User: The target is a chorismate mutase from Chloroflexota, and the starting design is an 88-residue minibinder.

Target sequence: MANFIRGVKGATTATSNSPEDILEATEDLMLELIKCNNIEEKDVASVQFTTTKDLNAEFPAVVAREKIKWNNVPLMCSHEFDKPEALEKCIRILILWNTEKSQEDIIHLYTKKAKVLRPDISNKNK

Starting binder: GNYYFKVIFKVKSGGKDYLLAIQYKDNKLIIMLVDDDDVTELTVNVSFDDVETVVKQFVKKYKITAVKLIQVINKDDASAIVDYMKKQ

In silico complex, binder last:
Amino acid sequence: MANFIRGVKGATTATSNSPEDILEATEDLMLELIKCNNIEEKDVASVQFTTTKDLNAEFPAVVAREKIKWNNVPLMCSHEFDKPEALEKCIRILILWNTEKSQEDIIHLYTKKAKVLRPDISNKNK
Amino acid sequence: GNYYFKVIFKVKSGGKDYLLAIQYKDNKLIIMLVDDDDVTELTVNVSFDDVETVVKQFVKKYKITAVKLIQVINKDDASAIVDYMKKQ
């Protein structure tokens, strides 16, 4: 039985640069990514969070540690490329995990204003 | 040929701020006007030659104005759309 390292990507936007809004947007997206792909902590290699520069009031990784209670998974937060006029207040999540899923079976999620980043994926997400 | 592009704009529609995405790939055009869960979408299969006509119809229907370019992928394939949208 083949088992692979695969990645799932999500993106969303926060209402404001406040700890509450950053954590809420991150949690909503992360829980849905976990649910849609049947992800279990024991299979996760790492999670990377990025925010656009305008979201700096809190570490989105707090969600994984304190809300979801993933204590054994390496987490990293960074800012996304600071391209002028790009989508504002955007939070991105990348989860790498061991799975038998093929690349085309992985469910990537783009929510709120981030839907514009991947219209092809957002169009398929009912 | 094998045309592909994606563009994202900041726009106004009805005095309200939106993001507008236009993507063309594999003879499929997707246009999305988005403000969080307020989504207007058009998906249609068209040849590349018909893309501008469909975009113009969408822009007129939703009275899109105050256009500001955010992202372009495959600038050459997107050029007619970008030039048109900058006038809005």
């Amino acid at each position: 039985m083949a088992n692979f390292i695969r990645g799932v990507k999500g993106a969303t936007t926060a209402t404001s640069n406040s700890p509450e809004d950053i954590l809420e947007a991150t949690e909503d997206l992360m829980l849905e990514l976990i649910k849609c792909n049947n992800i279990e902590e024991k299979d996760v290699a790492s999670v990377q969070f990025t925010t656009t520069k305008d979201l700096n009031a809190e570490f989105p990784a707090v969600v994984a540690r304190e809300k979801i209670k993933w204590n054994n998974v390496p987490l990293m937060c960074s800012h996304e490329f600071d391209k002028p006029e790009a989508l504002e207040k955007c939070i991105r999540i990348l989860i790498l995990w061991n799975t038998e899923k093929s690349q085309e079976d992985i469910i990537h999620l783009y929510t709120k204003k981030a839907k514009v980043l991947r219209p092809d994926i957002s169009n398929k997400n009912k | 040929g094998n045309y592909y592009f994606k563009v994202i704009f900041k726009v106004k529609s009805g005095g309200k701020d939106y993001l507008l995405a236009i993507q063309y790939k594999d003879n499929k055009l997707i246009i999305m006007l988005v403000d969080d869960d307020d989504v207007t979408e058009l998906t249609v299969n068209v040849s590349f030659d018909d893309v501008e006509t469909v975009v113009k119809q969408f822009v007129k229907k939703y009275k899109i104005t105050a256009v500001k370019l955010i992202q372009v992928i495959n600038k050459d394939d997107a050029s007619a759309i970008v030039d048109y949208m900058k006038k809005q």

Where do they meet?

Advisor: The site centres on a largely helical stretch of the target, where nonpolar V116, L117 and P119 lie among K112, K113, K115, D120, S122, N123 and K126. A target loop adds E85, A86, L87 and E88. The binder faces both with its beta strands. Everything said here about structures and binding comes from computational prediction, not measurement.

Each variant is compared with the template, the best design so far, and its substitutions carry forward only if it improves on that design.

User: What do K6H, Q23L and V39E do to the starting binder?

Advisor: They are predicted to improve binding, and this variant becomes the template. On strand 1, H6 trades the lysine's hydrogen bond to the backbone of target L117 for one to that of V116, and rests against L117. On strand 2, L23 keeps contact with target P119 and adds D120. On strand 4, V39 only grazes target K115, whereas E39 forms salt bridges with K115 and K126. Charge pairing plausibly helps, though no substitution is tested alone.

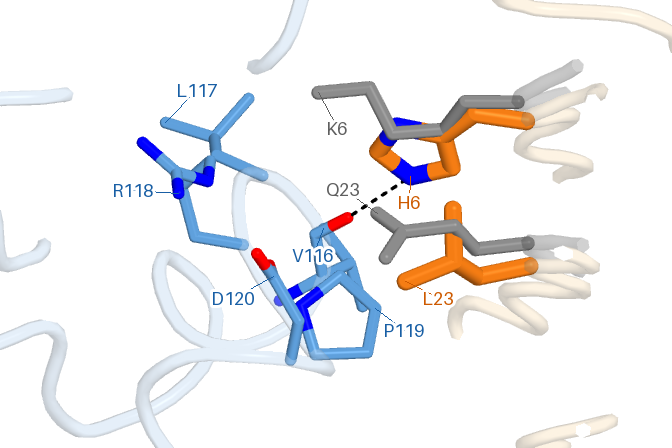
K6H and Q23L beside target V116 through D120, with old side chains gray, new ones orange and target residues blue. Only one of the repeated predictions is pictured each time, with dashes for its possible hydrogen bonds; the discussion ignores those that don't recur across predictions.

User: What about L19K, L23P and D36E?

Advisor: This variant is predicted to bind far more weakly. In the template, L19 lies against target K113 and V116, L23 covers target P119, and loop residue D36 pairs with target K113. The variant cannot be placed reliably, so its contacts are unknown. Proline is a suspect, since it lacks the backbone NH used in strand pairing.

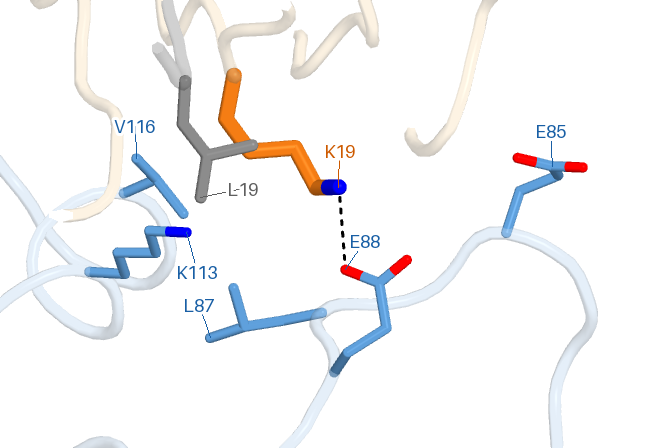
L19K with target L87, E88, K113 and V116.

User: And I8M, A21L and E39L?

Advisor: Predicted affinity is much lower, and no dependable arrangement emerges. I8 and A21 both touch target V116 in the template, so longer side chains may crowd it. Leucine also cannot reproduce the salt bridges from E39 to target K115 and K126.

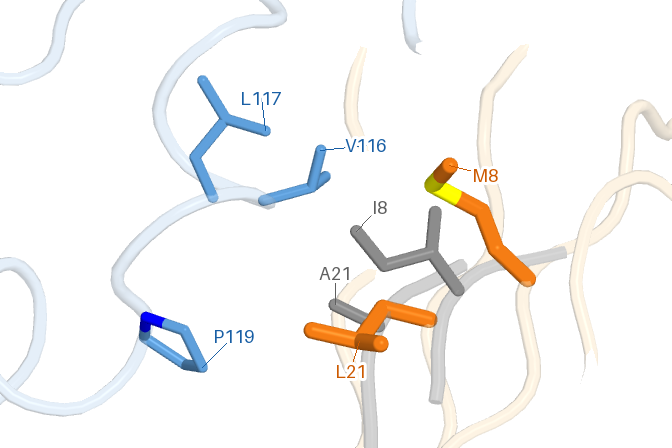
I8M and A21L near target V116, L117 and P119.

User: How does I8L with T43I fare?

Advisor: The pair is predicted to impair binding. L8 keeps target V116 but loses L117. On strand 4, I43 touches target N123 without threonine's hydrogen bond, and binder I30 and E41 lose their hold on that asparagine too. Stripping partners from its polar amide may be the cost.

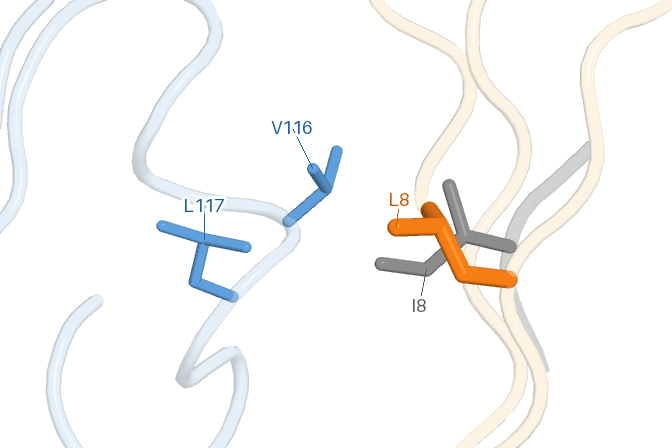
I8L beside target V116 and L117.

User: What happens with E41S, I70L and M85L?

Advisor: Predicted affinity is about the same. E41 hydrogen-bonds to target N123 and pairs with K126, while S41 offers just a hydrogen bond to K126. On strand 5, L70 keeps target E85 but loses A86. Position 85, in the binder's second helix, has no lasting target contact either way. The bridge from D36 to target K113 also goes, suggesting that some outer contacts are dispensable.

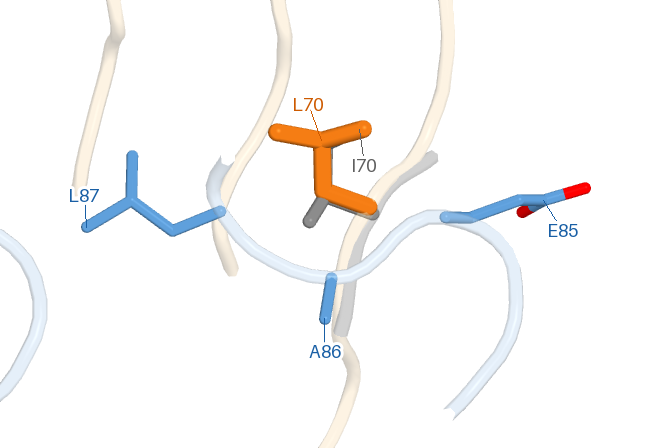
I70L beside target E85, A86 and L87.

User: What do V34Y and E41Y do?

Advisor: They are predicted to be harmless, without gain. On strand 3, V34 touches target K113 and V116; Y34 adds K115 and K112, hydrogen-bonding to the latter's backbone. Y41 replaces glutamate's polar links with a hydrogen bond to the backbone of target S122 and packing against S122 and N123. Both positions seem to have room for a ring, with gains perhaps offset by losses.

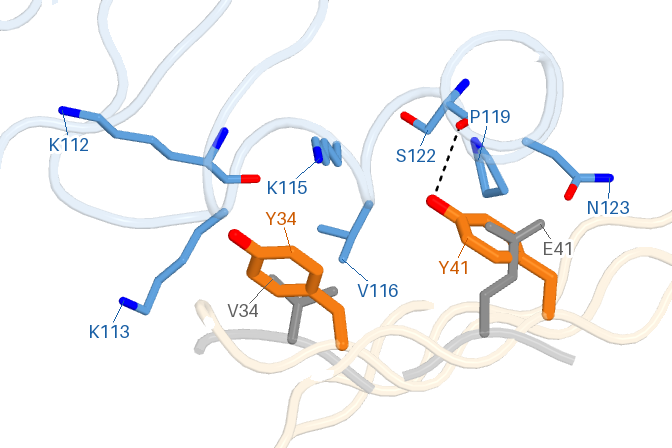
V34Y and E41Y with target K112, K115, V116, S122 and N123.

User: How about K10E and I30V?

Advisor: The variant is predicted to bind more weakly. On strand 1, K10 forms a salt bridge with target E88, whereas E10 finds no stable partner. On strand 3, the shorter V30 keeps target P119 but no longer reaches N123. Either the charge reversal or the reduced packing could be responsible.

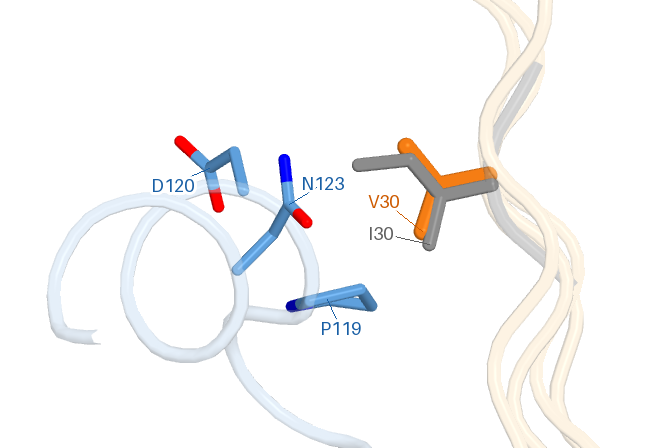
I30V near target P119, D120 and N123.

User: And H6K, I22V and I70L?

Advisor: Together they are predicted to be harmful. K6 bonds to the backbone of target L117 again, giving up histidine's packing and its bond to V116. Binder position 22 makes no lasting target contact, L70 loses target A86, and K10 loses target E88. Since I70L also appears in a harmless variant, suspicion leans toward the loss of histidine.

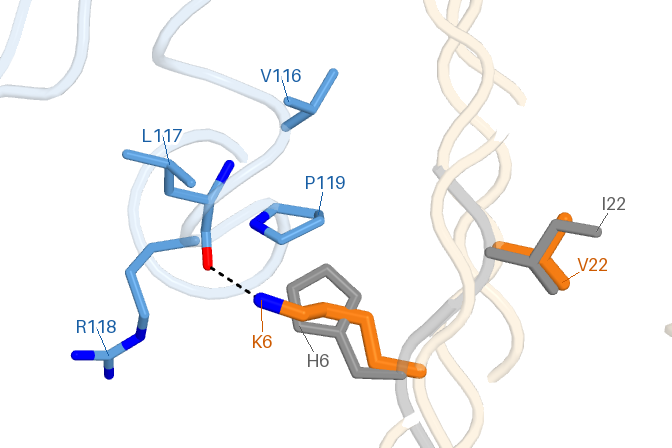
H6K and I22V with target V116 through P119.

User: What comes of L23R, I30E and D36L?

Advisor: They are predicted to impair binding severely, leaving no trustworthy model of the complex. L23 and I30 both lie against target P119 in the template, and charged replacements probably suit its nonpolar ring poorly. L36 also cannot form aspartate's salt bridge with target K113.

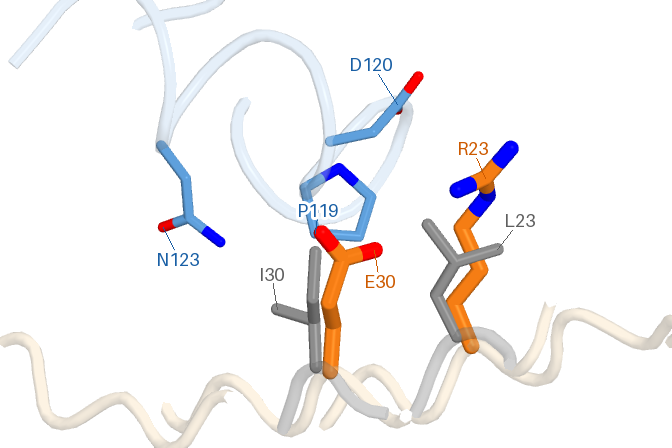
I30E and L23R near target P119, D120 and N123.

User: What about I30T with I70L?

Advisor: Predicted affinity is lower. T30 still touches target P119 and exchanges packing on N123 for a hydrogen bond. L70 only brushes target K83 and E85, and I8 loses target L117. The new hydrogen bond may not repay the loss of isoleucine's nonpolar bulk at position 30, though the effects are not separated.

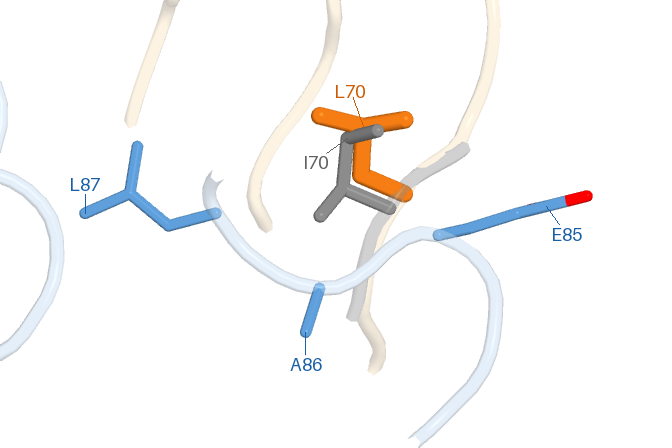
I70L with target E85, A86 and L87.

User: How do I8V, K68E and I70L fare?

Advisor: Predicted binding is essentially unchanged. V8 keeps target V116 but loses L117, and L70 again loses target A86. K68 on strand 5 lies against target E85, so E68 brings like charges together. The bridge from K10 to target E88 disappears too. The contacts do not explain why all this is tolerated.

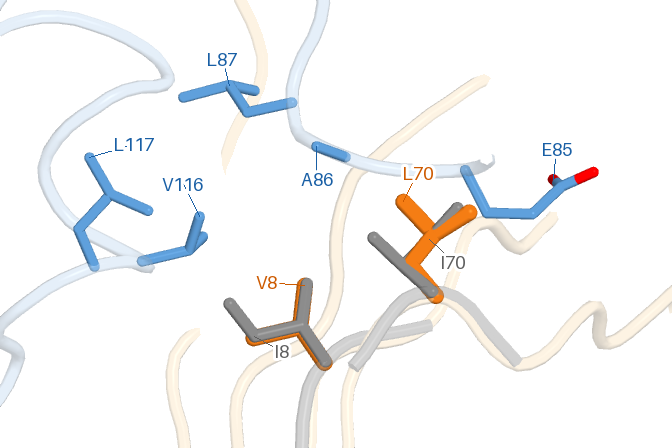
I70L and I8V with target E85, A86, L87, V116 and L117.

User: And H6E, L19I and A21F?

Advisor: This variant is predicted to bind much more weakly. Its placement is too uncertain to describe, but all three original residues contact target V116. Phenylalanine may overfill the space that alanine occupies, while glutamate cannot normally donate a hydrogen bond to a backbone carbonyl as histidine can.

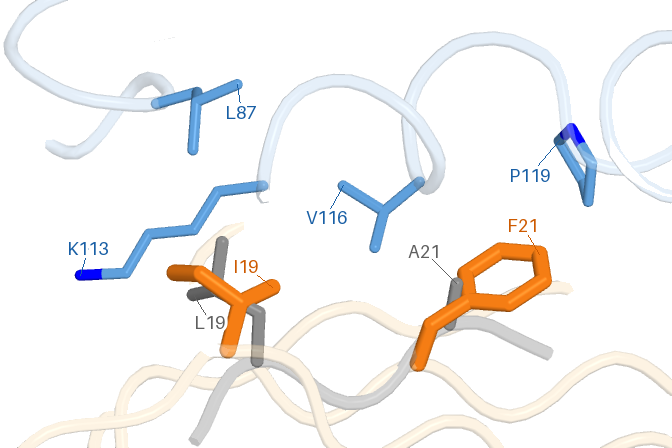
L19I and A21F near target L87, K113, V116 and P119.

User: What do H6V, T43I and L69R do?

Advisor: They are predicted to be very harmful, and no reliable binding position emerges. Valine and isoleucine cannot make the side-chain hydrogen bonds from H6 to target V116 and from T43 to target N123, which may explain it. L69 on strand 5 only skims target E85, and arginine's role there is unclear.

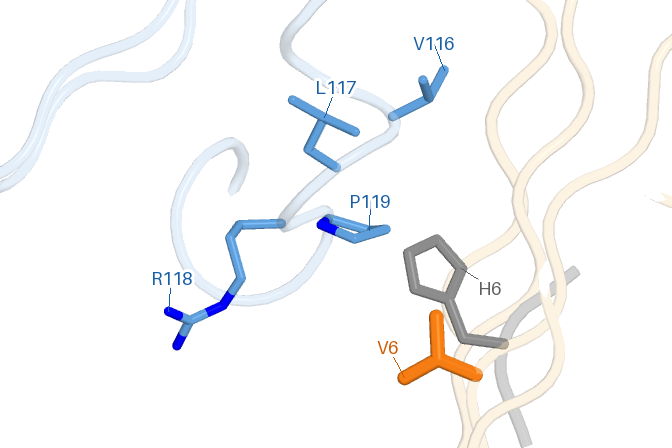
H6V beside target V116 through P119.

User: How about I8W and I30M?

Advisor: Predicted affinity is far lower. W8 keeps target V116 and reaches L87 instead of L117. M30 retains target N123 but leaves P119. Binder E41 also loses its bond to target N123, and I70 loses target A86. The bulky indole may disturb the sheet's fit, or the lost proline packing may matter more.

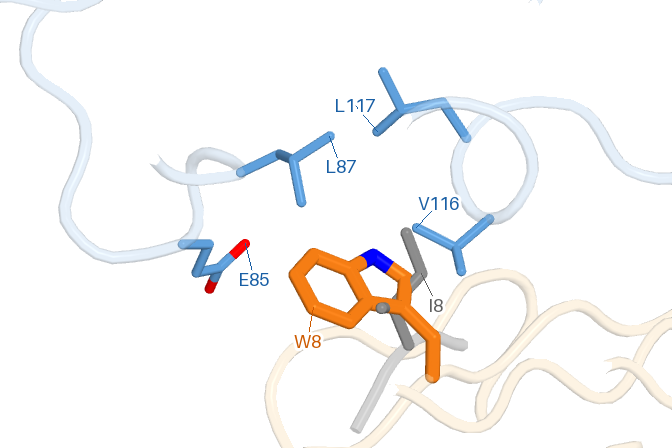
I8W with target E85, L87, V116 and L117.

User: What happens with L19E and L69H?

Advisor: The variant is predicted to bind about as tightly as the template. E19 preserves leucine's contacts with target K113 and V116 and adds L87, while H69 settles against target E85. Binder Q71 takes over target A86 from I70, and D36 loses its salt bridge. Glutamate's methylene groups may stand in for leucine, with its charge tolerated beside a target lysine.

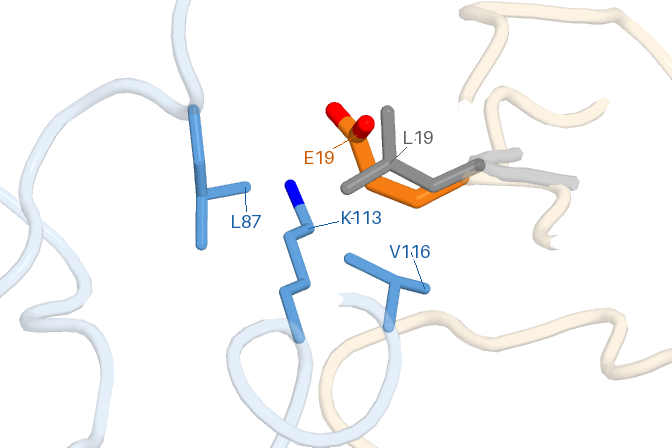
L19E near target L87, K113 and V116.

User: And Y62N with I70M?

Advisor: This variant is predicted to bind more tightly and becomes the template. Where I70 touches target E85 and A86, M70 lies against L87, although I8 loses target L117. Flexible, nonpolar methionine plausibly finds a better partner in that leucine. Position 62, in the binder's first helix, has no persistent target contact before or after, but an indirect contribution remains possible.

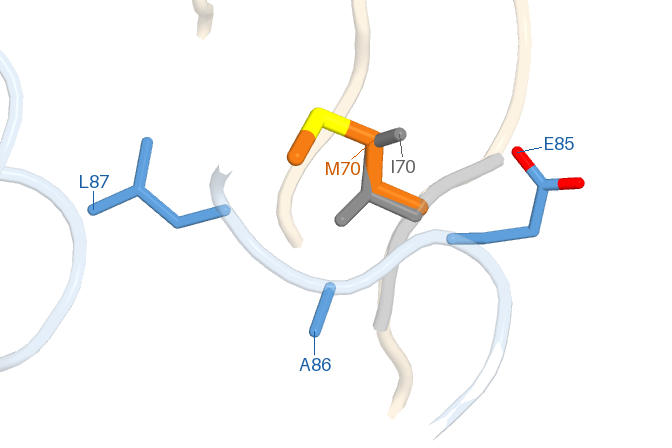
I70M beside target E85, A86 and L87.

User: What about H6F, D35Q and T43Q?

Advisor: They are predicted to impair binding greatly. F6 touches target L117 and P119 but lacks histidine's bond to the V116 backbone. Loop residue Q35 gives up only a faint contact with target K113. Q43 still hydrogen-bonds to target N123, though binder K28 and I30 lose that residue. The missing backbone bond and the disturbance around the asparagine are both plausible causes.

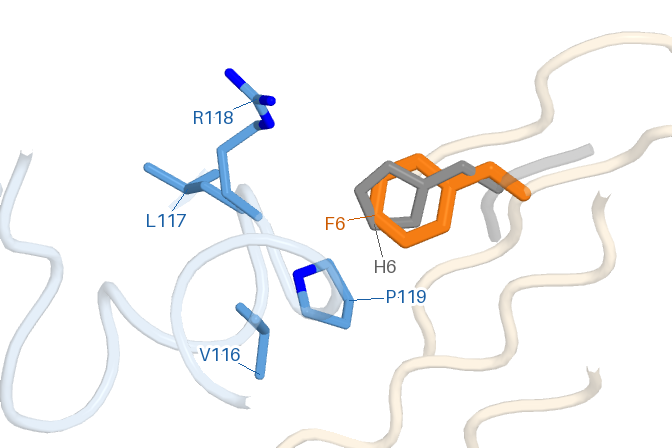
H6F beside target V116 through P119.

User: How do G14F, I73E and S79K fare?

Advisor: They are predicted to be harmless but no help, so the template stays. They sit in a binder loop, strand 5 and the second helix respectively, and none engages the target consistently before or after.

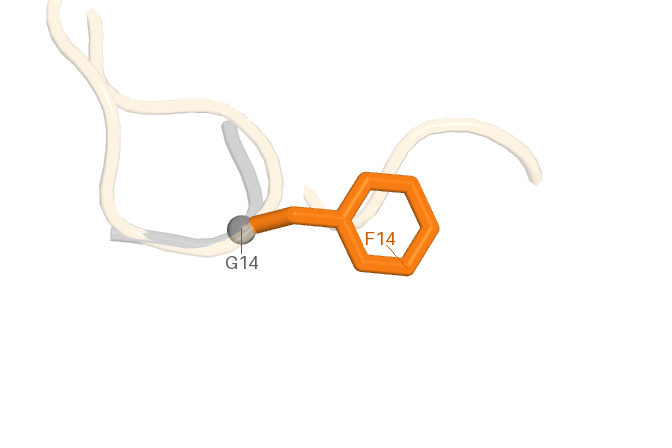
G14F, with no target residue close enough to be drawn.

User: Which design is best overall?

Advisor: The one carrying K6H, Q23L, V39E, Y62N and I70M. It is predicted to bind far more tightly than the starting binder, with a confidently modelled interface.

Final binder: GNYYFHVIFKVKSGGKDYLLAILYKDNKLIIMLVDDDDETELTVNVSFDDVETVVKQFVKKNKITAVKLMQVINKDDASAIVDYMKKQ

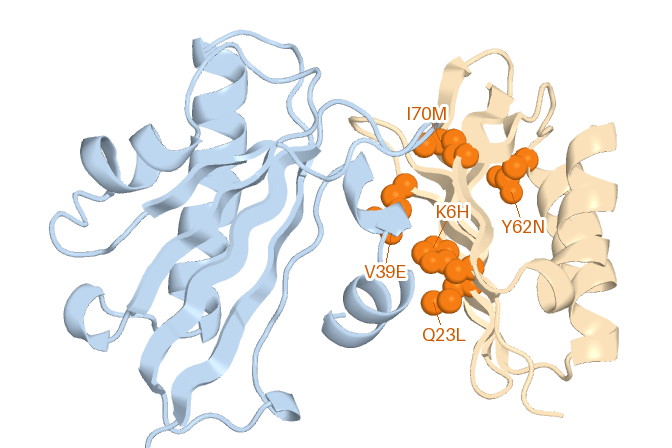
The whole final complex, with the target pale blue, the binder pale orange and side chains that differ from the start as orange spheres.

User: What does this target want from a binder?

Advisor: The predictions favor a nonpolar sheet face over target V116 and P119. Binder I8, L19, A21 and V34 surround the valine, while L23, I30 and M32 cover the proline. Alongside, they favor histidine at position 6 to bond with the target backbone, and methionine at 70 to reach target L87.

Around that core, they favor an acidic residue at 39 facing target K115 and K126, and hydrogen-bonding partners such as T43 for target N123. Binder positions 19, 34 and 41 appear more adaptable, and some outer salt bridges can go without predicted cost.

Because the substitutions come in groups, the warnings are inferences: avoid large side chains at 21, tryptophan at 8, proline or arginine at 23, charge reversal at 10, and replacing H6 or I30.